# Mutating a minibinder against an LprI-like domain

The target is a lysozyme inhibitor LprI-like N-terminal domain-containing protein from Chromatiaceae.

Target sequence: MQRCASQRYQTADARLNRVYRRLLSQLPSERRAKLRTAQRAWMEFRDKHLDFVVSSVEGGTMAPVLSLSEKAAMTERRAKELEGWLE

Starting binder: SLEELEEEGSLSDSERQELYDKPFDSPPPPKIARMIEENDEENQESLEKMLALAKSQGASMEALKRIVKLFQESRVLAYKAFGALQNAMVN

Predicted complex (target, then binder):
């Protein structure tokens, strides 16, 4: 379970990084700074959401797997969201 | 509706009232409000399931309040992240 979640996350992270770089290349420099700010805000949201998700299991042996699985899902959703802005 | 949420470790009405705070000082923009509404049913069901599980495992009211606080903080950050993306992409 942990290995599958790790592979899922690595795939989602690569997808997100690729679309993020493509969006940065499409934007004028002024809007690039705004996109970087948006991505930092998303990472802050992601980290707080993971804190919420694991708060119900309080450090059990399944907490790392649950956290990684949710991180992968969030990263997939973010990648799809950014891809909607590509042209 | 008169649904009770007290079955099988569910939260009582008084526990829900104590746990849930006013979420915002002002309403979000209409577009963001619609996206929140589309997510709220799933998010609220997930929160209530997590609280009920924690309660069934012996969590104190303080622990339950911490779970709710983390949820609310994550929702505020979600709204900010969405707004920042809209600002970057819509100008």
């Amino acid at each position: 379970m942990q290995r599958c979640a790790s592979q899922r996350y690595q795939t989602a992270d690569a997808r997100l990084n690729r679309v993020y770089r493509r969006l940065l290349s499409q934007l004028p420099s002024e809007r690039r700074a705004k996109l970087r700010t948006a991505q930092r805000a998303w990472m802050e949201f992601r980290d707080k959401h993971l804190d919420f998700v694991v708060s119900s299991v309080e450090g059990g042996t399944m907490a790392p797997v649950l956290s990684l699985s949710e991180k992968a899902a969030m990263t997939e959703r973010r990648a799809k969201e950014l891809e909607g802005w590509l042209e | 509706s008169l649904e009770e949420l007290e079955e099988e470790g569910s939260l009582s009405d008084s526990e829900r009232q104590e746990l849930y705070d006013k979420p915002f000082d002002s309403p979000p923009p209409p577009k963001i409000a619609r996206m929140i509404e589309e997510n709220d049913e799933e998010n609220q069901e997930s929160l209530e399931k997590m609280l009920a599980l924690a309660k069934s495992q012996g969590a104190s009211m303080e622990a339950l309040k911490r779970i709710v606080k983390l949820f609310q903080e994550s929702r505020v950050l979600a709204y900010k992240a969405f707004g920042a993306l809209q600002n970057a992409m819509v100008n």

Every structure and binding outcome here is computed rather than measured.

## Mutant 1

Problem: Do predictions favor changing binder glutamine 57 to histidine and leucine 85 to alanine?

Solution: No; predicted binding drops sharply, so the starting binder remains the working design. Gln57, in helix 3, grazes target Ser56, while Leu85, in helix 4, rests against target Glu81 and Leu82. Alanine may leave a gap, but the mutant has no reliable pose to inspect.

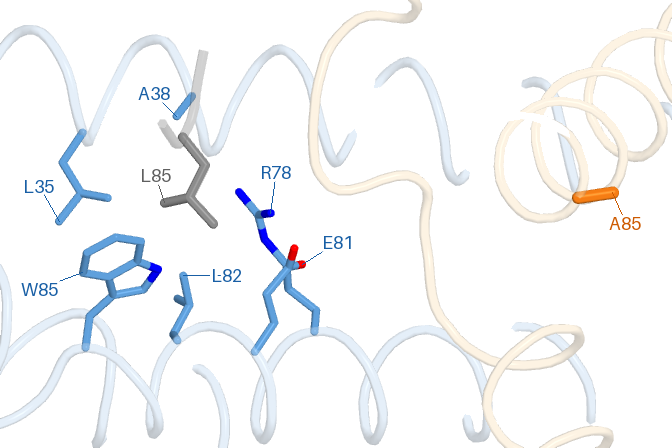
Leucine 85 to alanine, overlaid on the earlier pose near target Glu81 and Leu82 (old side chain gray, new orange, target blue). Each close-up shows one of several predicted models, with close polar atoms joined by dashes; the discussion ignores those that don't recur across predictions.

## Mutant 2

Problem: Is predicted binding diminished by changing leucine 47 to tyrosine and leucine 85 to asparagine?

Solution: Yes, diminished. Tyr47 keeps helix 3's contact with target Phe52. Asn85 trades target Glu81 and Leu82 for Trp85 and a hydrogen bond to Arg78, while binder Met50 and Val90 lose contacts. The polar bond may not repay the lost packing.

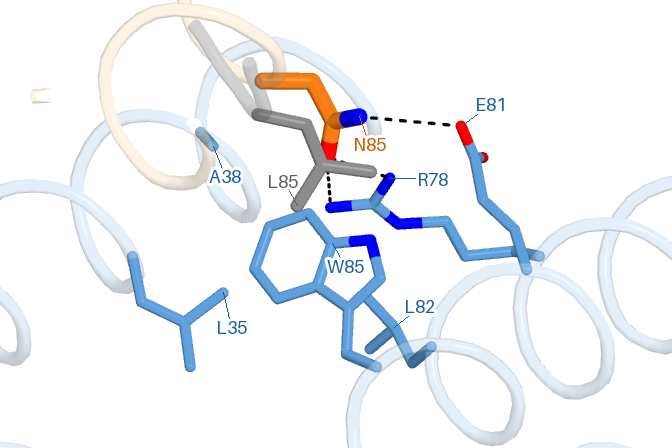
Leucine 85 to asparagine, with target Arg78, Leu82 and Trp85.

## Mutant 3

Problem: Does changing arginine 66 to leucine and alanine 88 to isoleucine give a tighter or looser predicted binder?

Solution: Much looser. Arg66 has no steady target contact. Ala88, near the end of helix 4, nestles against target Lys34 and Leu35, its backbone hydrogen-bonded to Arg31. Branched isoleucine may fit poorly, though no dependable pose emerges.

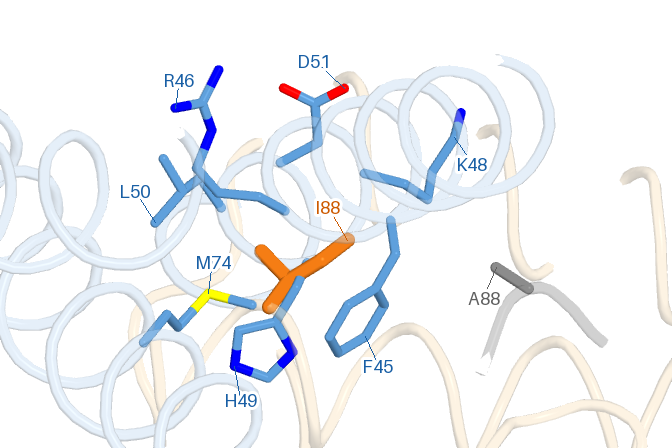
Alanine 88 to isoleucine, overlaid on the earlier pose, with target Phe45, Lys48 and His49 drawn.

## Mutant 4

Problem: Is predicted binding lower or higher after changing methionine 50 to tryptophan and methionine 89 to leucine?

Solution: Far lower, with uncertain docking. Met50 lies against target Phe52, Val53 and Ser56, and Met89 against target Leu27 and Trp85. Flexible methionine may follow these surfaces better than a rigid ring or branched chain.

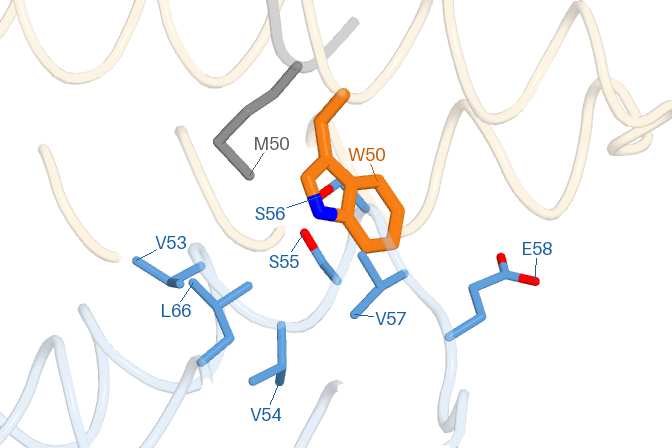
Methionine 50 to tryptophan, overlaid on the earlier pose near target Val53 and Ser56.

## Mutant 5

Problem: Would you order the mutant with alanine 88 to glycine and methionine 89 to asparagine?

Solution: No; predicted binding falls steeply, and no trustworthy pose remains. Both mutations remove nonpolar surface that meets target Leu27, Leu35 or Trp85, and glycine may also fray the helix.

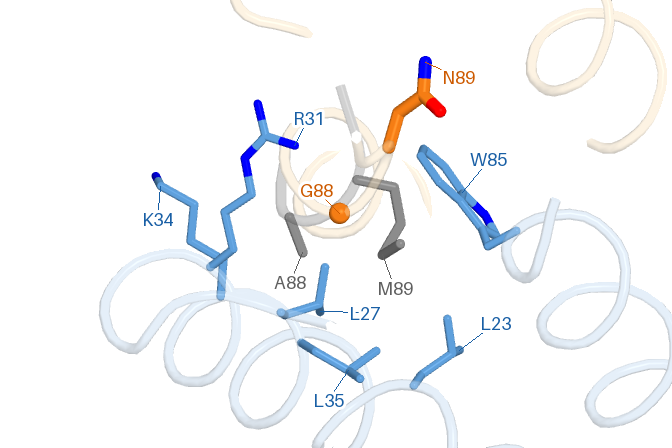
Alanine 88 to glycine and methionine 89 to asparagine, with target Leu27, Leu35 and Trp85.

## Mutant 6

Problem: Does changing leucine 47 to asparagine and alanine 88 to serine diminish predicted binding?

Solution: Yes, greatly. Asn47 still meets target Phe52, and Ser88 keeps alanine's partners. Binder Lys31 and Met89 gain contacts while Asn87 and Val90 lose theirs. The contacts give no clear explanation, though burying polar groups may be costly.

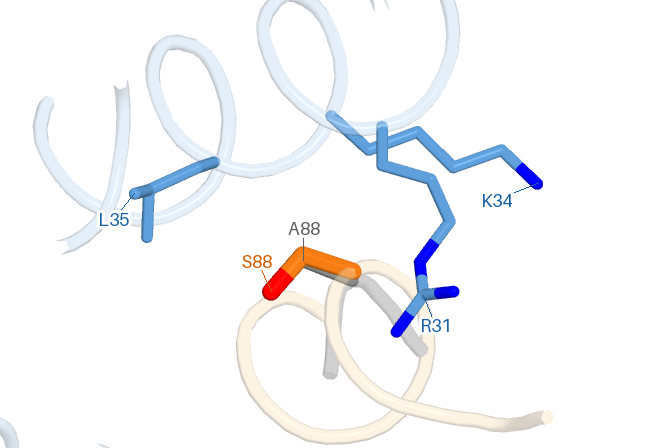
Alanine 88 to serine, with target Arg31, Lys34 and Leu35.

## Mutant 7

Problem: Is the mutant with methionine 61 to glutamate and arginine 75 to threonine predicted to bind more tightly or loosely?

Solution: More tightly, and it becomes the working design. Neither helix 4 position steadily touches the target, before or after. Elsewhere, binder Lys31 hydrogen-bonds to the backbone of target Gly84, and binder Lys31 and Ile32 settle against target Trp85. The effect appears indirect, and neither mutation can be credited alone.

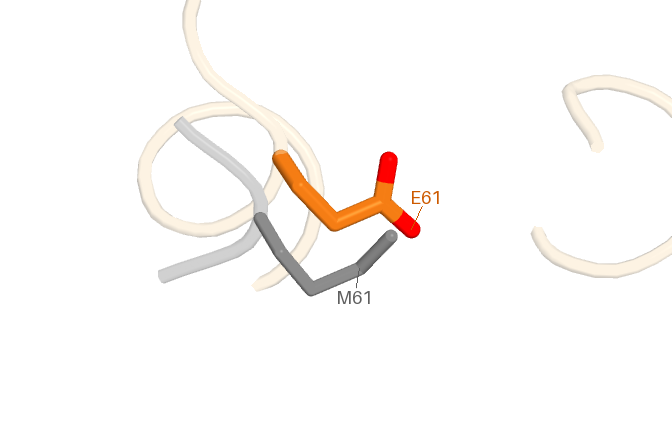
Methionine 61 to glutamate, with no target residue near enough to draw.

## Mutant 8

Problem: Is modelled binding lower or higher with leucine 85 to alanine and alanine 88 to methionine?

Solution: Lower. Leu85 now lightly touches a patch including target Leu35, Ala38 and Leu82. Ala85 meets only target Trp85, which Met88 adds to its existing partners. However, binder Lys31 and Ile32 leave that tryptophan and Leu47 leaves target Phe52, suggesting that the binder sits differently.

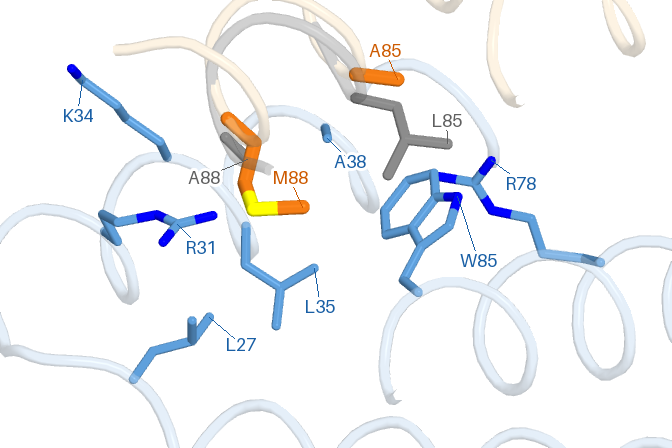
Leucine 85 to alanine and alanine 88 to methionine, with target Leu35, Ala38 and Trp85.

## Mutant 9

Problem: Do predictions support ordering glutamate 42 to serine with leucine 85 to lysine?

Solution: No; predicted binding drops heavily, with no credible pose. Serine cannot make Glu42's salt bridge to target Arg77, and Lys85 would bring positive charge to a largely nonpolar patch beside target Arg78. Either could hurt.

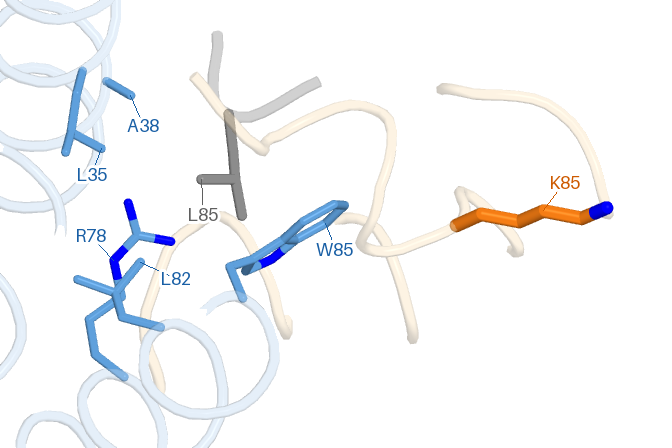
Leucine 85 to lysine, overlaid on the earlier pose near target Arg78 and Leu82.

## Mutant 10

Problem: Is computed binding diminished by leucine 85 to valine and alanine 88 to valine?

Solution: Yes, severely. Val85 rests only on target Trp85, which binder Lys31 stops touching. Val88 keeps target Lys34 and Leu35 but loses the backbone bond to Arg31. Valine branches close to the backbone, which may strain this helix.

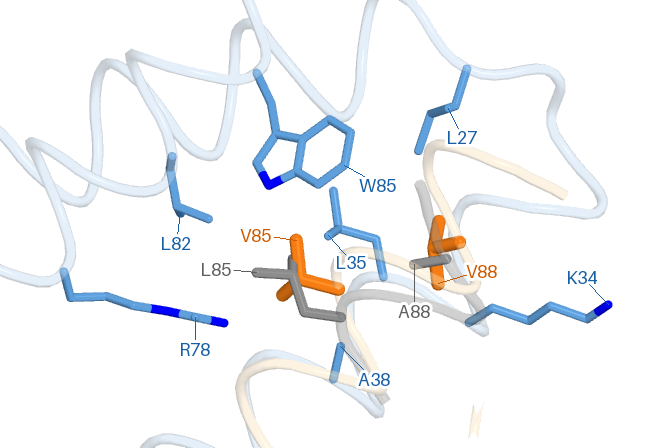
Leucine 85 to valine and alanine 88 to valine, with target Lys34, Leu35 and Trp85.

## Mutant 11

Problem: Is predicted binding tighter or looser with glutamine 57 to leucine and phenylalanine 82 to asparagine?

Solution: Far looser. Before and after, position 57 merely brushes target Ser56 and position 82 target Glu81. Binder Lys31 loses target Gly84 and Trp85, while binder Leu5 and Leu11 gain contacts. The local changes do not explain so large a drop.

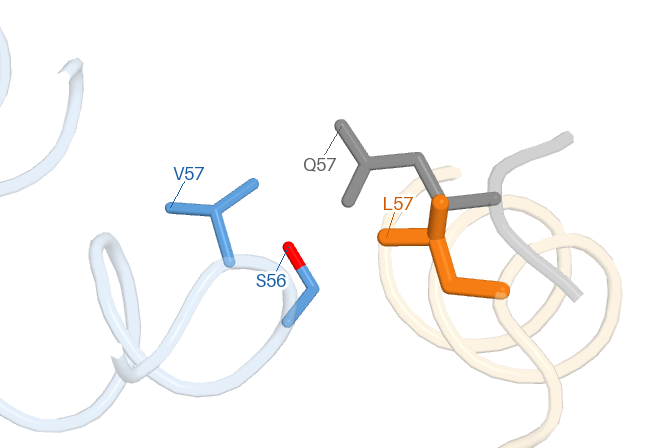
Glutamine 57 to leucine, with target Ser56 and Val57.

## Mutant 12

Problem: Does expected binding go down or up with glutamate 73 to proline and alanine 78 to glutamate?

Solution: Far down, and the pose is unresolved. Proline removes Glu73's salt bridge to target Lys48 and probably kinks helix 4. Glu78 would put a charge where alanine meets the ring of target Phe45.

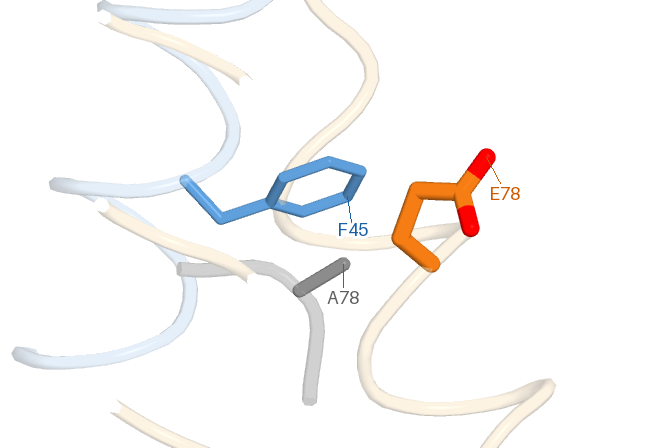
Alanine 78 to glutamate, overlaid on the earlier pose beside target Phe45.

## Mutant 13

Problem: Is serine 74 to threonine with alanine 88 to asparagine worth ordering?

Solution: No; predicted binding is much weaker, with no reliable placement. Ser74 fits against target Lys48 and His49, where an extra methyl may crowd it. Asn88 would press a polar amide toward target Leu35.

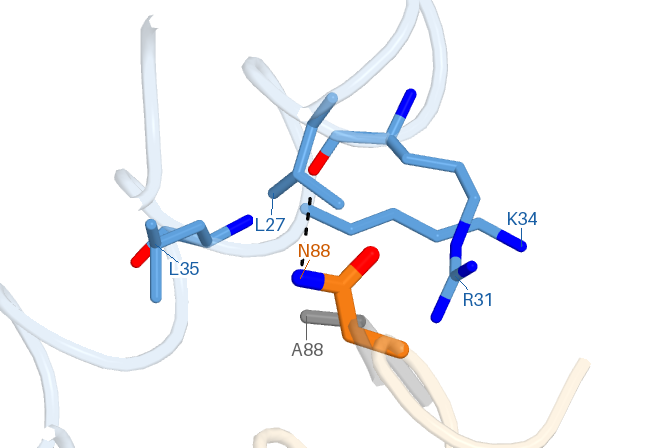
Alanine 88 to asparagine, with target Arg31, Lys34 and Leu35.

## Mutant 14

Problem: Do isoleucine 67 to phenylalanine and leucine 85 to alanine diminish modelled binding?

Solution: Yes, drastically, leaving the pose in doubt. Ile67 sits against target Phe52, Ser55 and Ser56, where a ring may not fit. Ala85 also appears in mutants 1 and 8, so it is a suspect too.

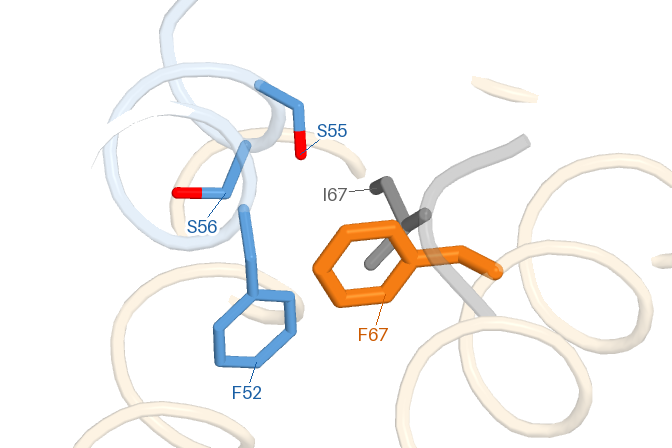
Isoleucine 67 to phenylalanine, overlaid on the earlier pose near target Phe52, Ser55 and Ser56.

## Mutant 15

Problem: Do leucine 47 to aspartate and alanine 54 to valine make a tighter or looser predicted binder?

Solution: Much looser, with no convincing pose. Aspartate would replace leucine's nonpolar contact with target Phe52 with a charge, and valine adds bulk where Ala54 meets target Ser56. Like mutants 2 and 6, this suggests that position 47 prefers leucine.

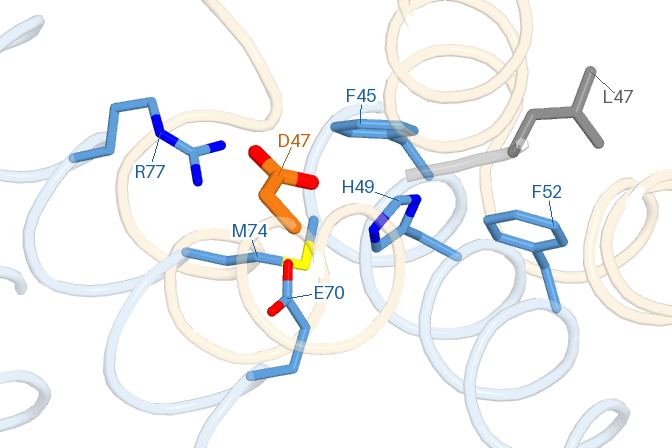
Leucine 47 to aspartate, overlaid on the earlier pose near target Phe52 and Glu70.

## Mutant 16

Problem: Is predicted binding lower or higher after leucine 85 to isoleucine and methionine 89 to proline?

Solution: Far lower, and docking is unreliable. Isoleucine keeps leucine's size but moves its branch toward the backbone. Proline probably disrupts the helix end and cannot match methionine's reach to target Leu27 and Trp85.

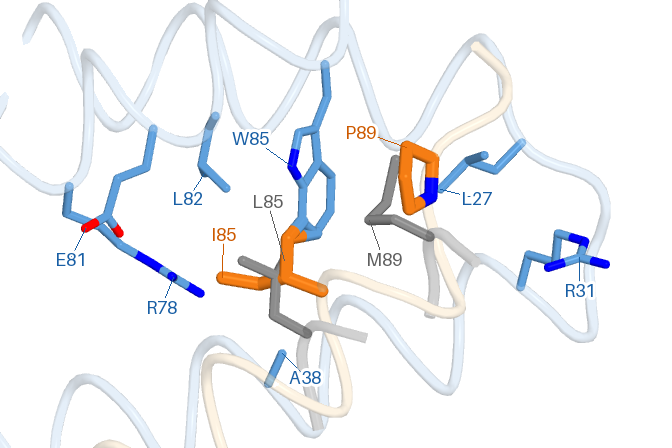
Leucine 85 to isoleucine and methionine 89 to proline, with target Leu27, Leu82 and Trp85.

## Mutant 17

Problem: Would you order the mutant with glutamate 42 to tyrosine and asparagine 43 to glutamine?

Solution: Yes; predicted binding improves, and this becomes the working design. In helix 3, Tyr42 replaces the salt bridge to target Arg77 with packing against Met74 and Arg77 and a hydrogen bond to Glu70. Gln43 rests on target Phe45, which the shorter asparagine only grazes. Binder Glu38 and Ser46 also gain hydrogen bonds to target Arg77 and Glu70, respectively. Greater reach and surface probably help, though the two mutations are not tested separately.

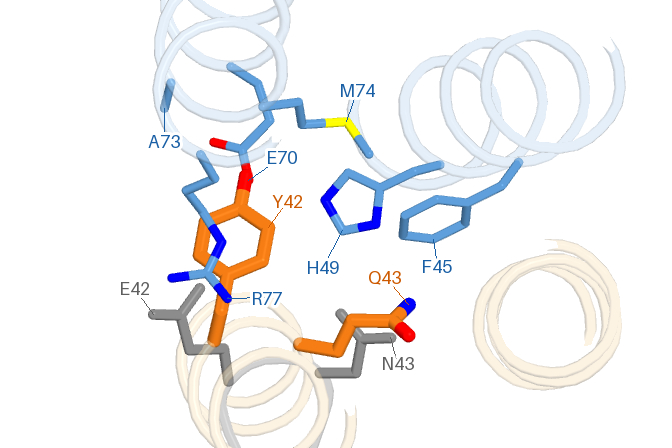
Glutamate 42 to tyrosine and asparagine 43 to glutamine, with target Phe45, Glu70, Met74 and Arg77.

## Mutant 18

Problem: Is predicted binding diminished by methionine 35 to leucine and phenylalanine 71 to alanine?

Solution: No, it is about the same, and the working design stays. Leu35 keeps target Glu81 but loses Trp85, and Ala71 still touches target Phe52. Binder Tyr42 gains target His49 while Ser46 loses its hydrogen bond. Gains may offset losses, and the ring at 71 seems dispensable here.

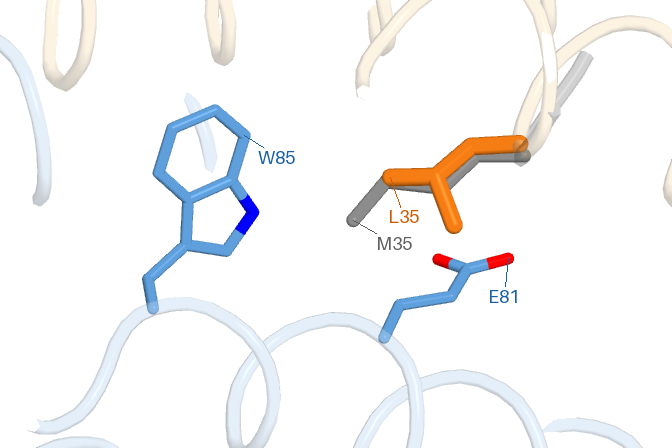
Methionine 35 to leucine, with target Glu81 and Trp85.

## Mutant 19

Problem: Is modelled binding tighter or looser with leucine 85 to methionine and asparagine 87 to lysine?

Solution: Neither; it roughly matches the working design, which is kept. Met85 retains leucine's current partners, target Ala38 and Leu82, and adds Leu35 and Trp85. However, binder positions 87 and 91 lose backbone bonds to target Arg31. Methionine seems an acceptable long, nonpolar substitute.

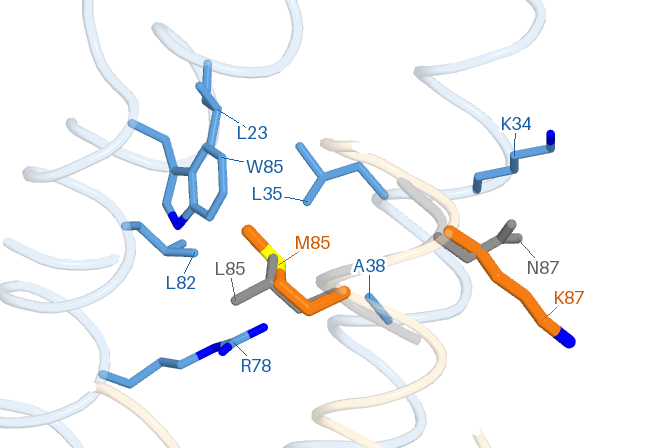
Leucine 85 to methionine and asparagine 87 to lysine, with target Lys34, Leu35, Leu82 and Trp85.

## The final design

The best design overall is mutant 17, predicted to bind far better than the start, with a confidently modelled interface. It carries glutamate 42 to tyrosine, asparagine 43 to glutamine, methionine 61 to glutamate and arginine 75 to threonine.

Final sequence: SLEELEEEGSLSDSERQELYDKPFDSPPPPKIARMIEENDEYQQESLEKMLALAKSQGASEEALKRIVKLFQESTVLAYKAFGALQNAMVN

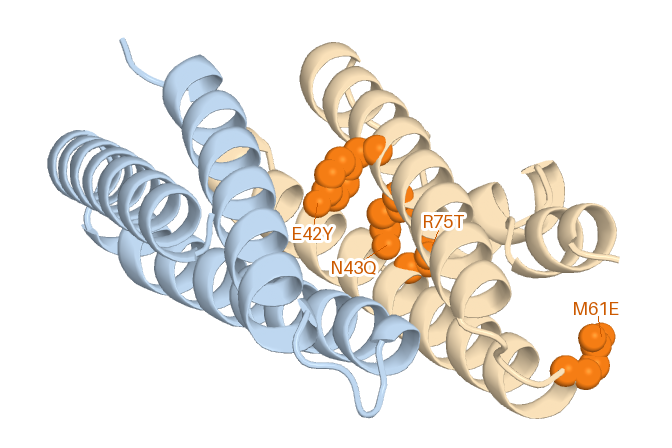
The final complex, with the target pale blue, the binder pale orange and the changed side chains as orange spheres.

## What this target wants

The predictions favor nonpolar coverage from helices 3 and 4: binder Leu47, Met50 and Ile67 around target Phe52, leucine or methionine at 85 against target Ala38 and Leu82, and Met89 on target Leu27 and Trp85. They favor small residues at binder 54, 74, 78 and 88, where the helices approach the target closely.

Around this core, they favor binder Tyr42 reaching target Glu70, Met74 and Arg77, Gln43 on target Phe45, Glu73 paired with target Lys48, and binder Lys31 and Ile32 beside target Trp85. Glu61 and Thr75 together appear to help indirectly.

The predictions disfavor prolines in helix 4, polar or charged groups on the nonpolar patches, shortening or rebranching position 85, and replacing Ala88. Because every mutant pairs two mutations, each single-position preference remains an inference.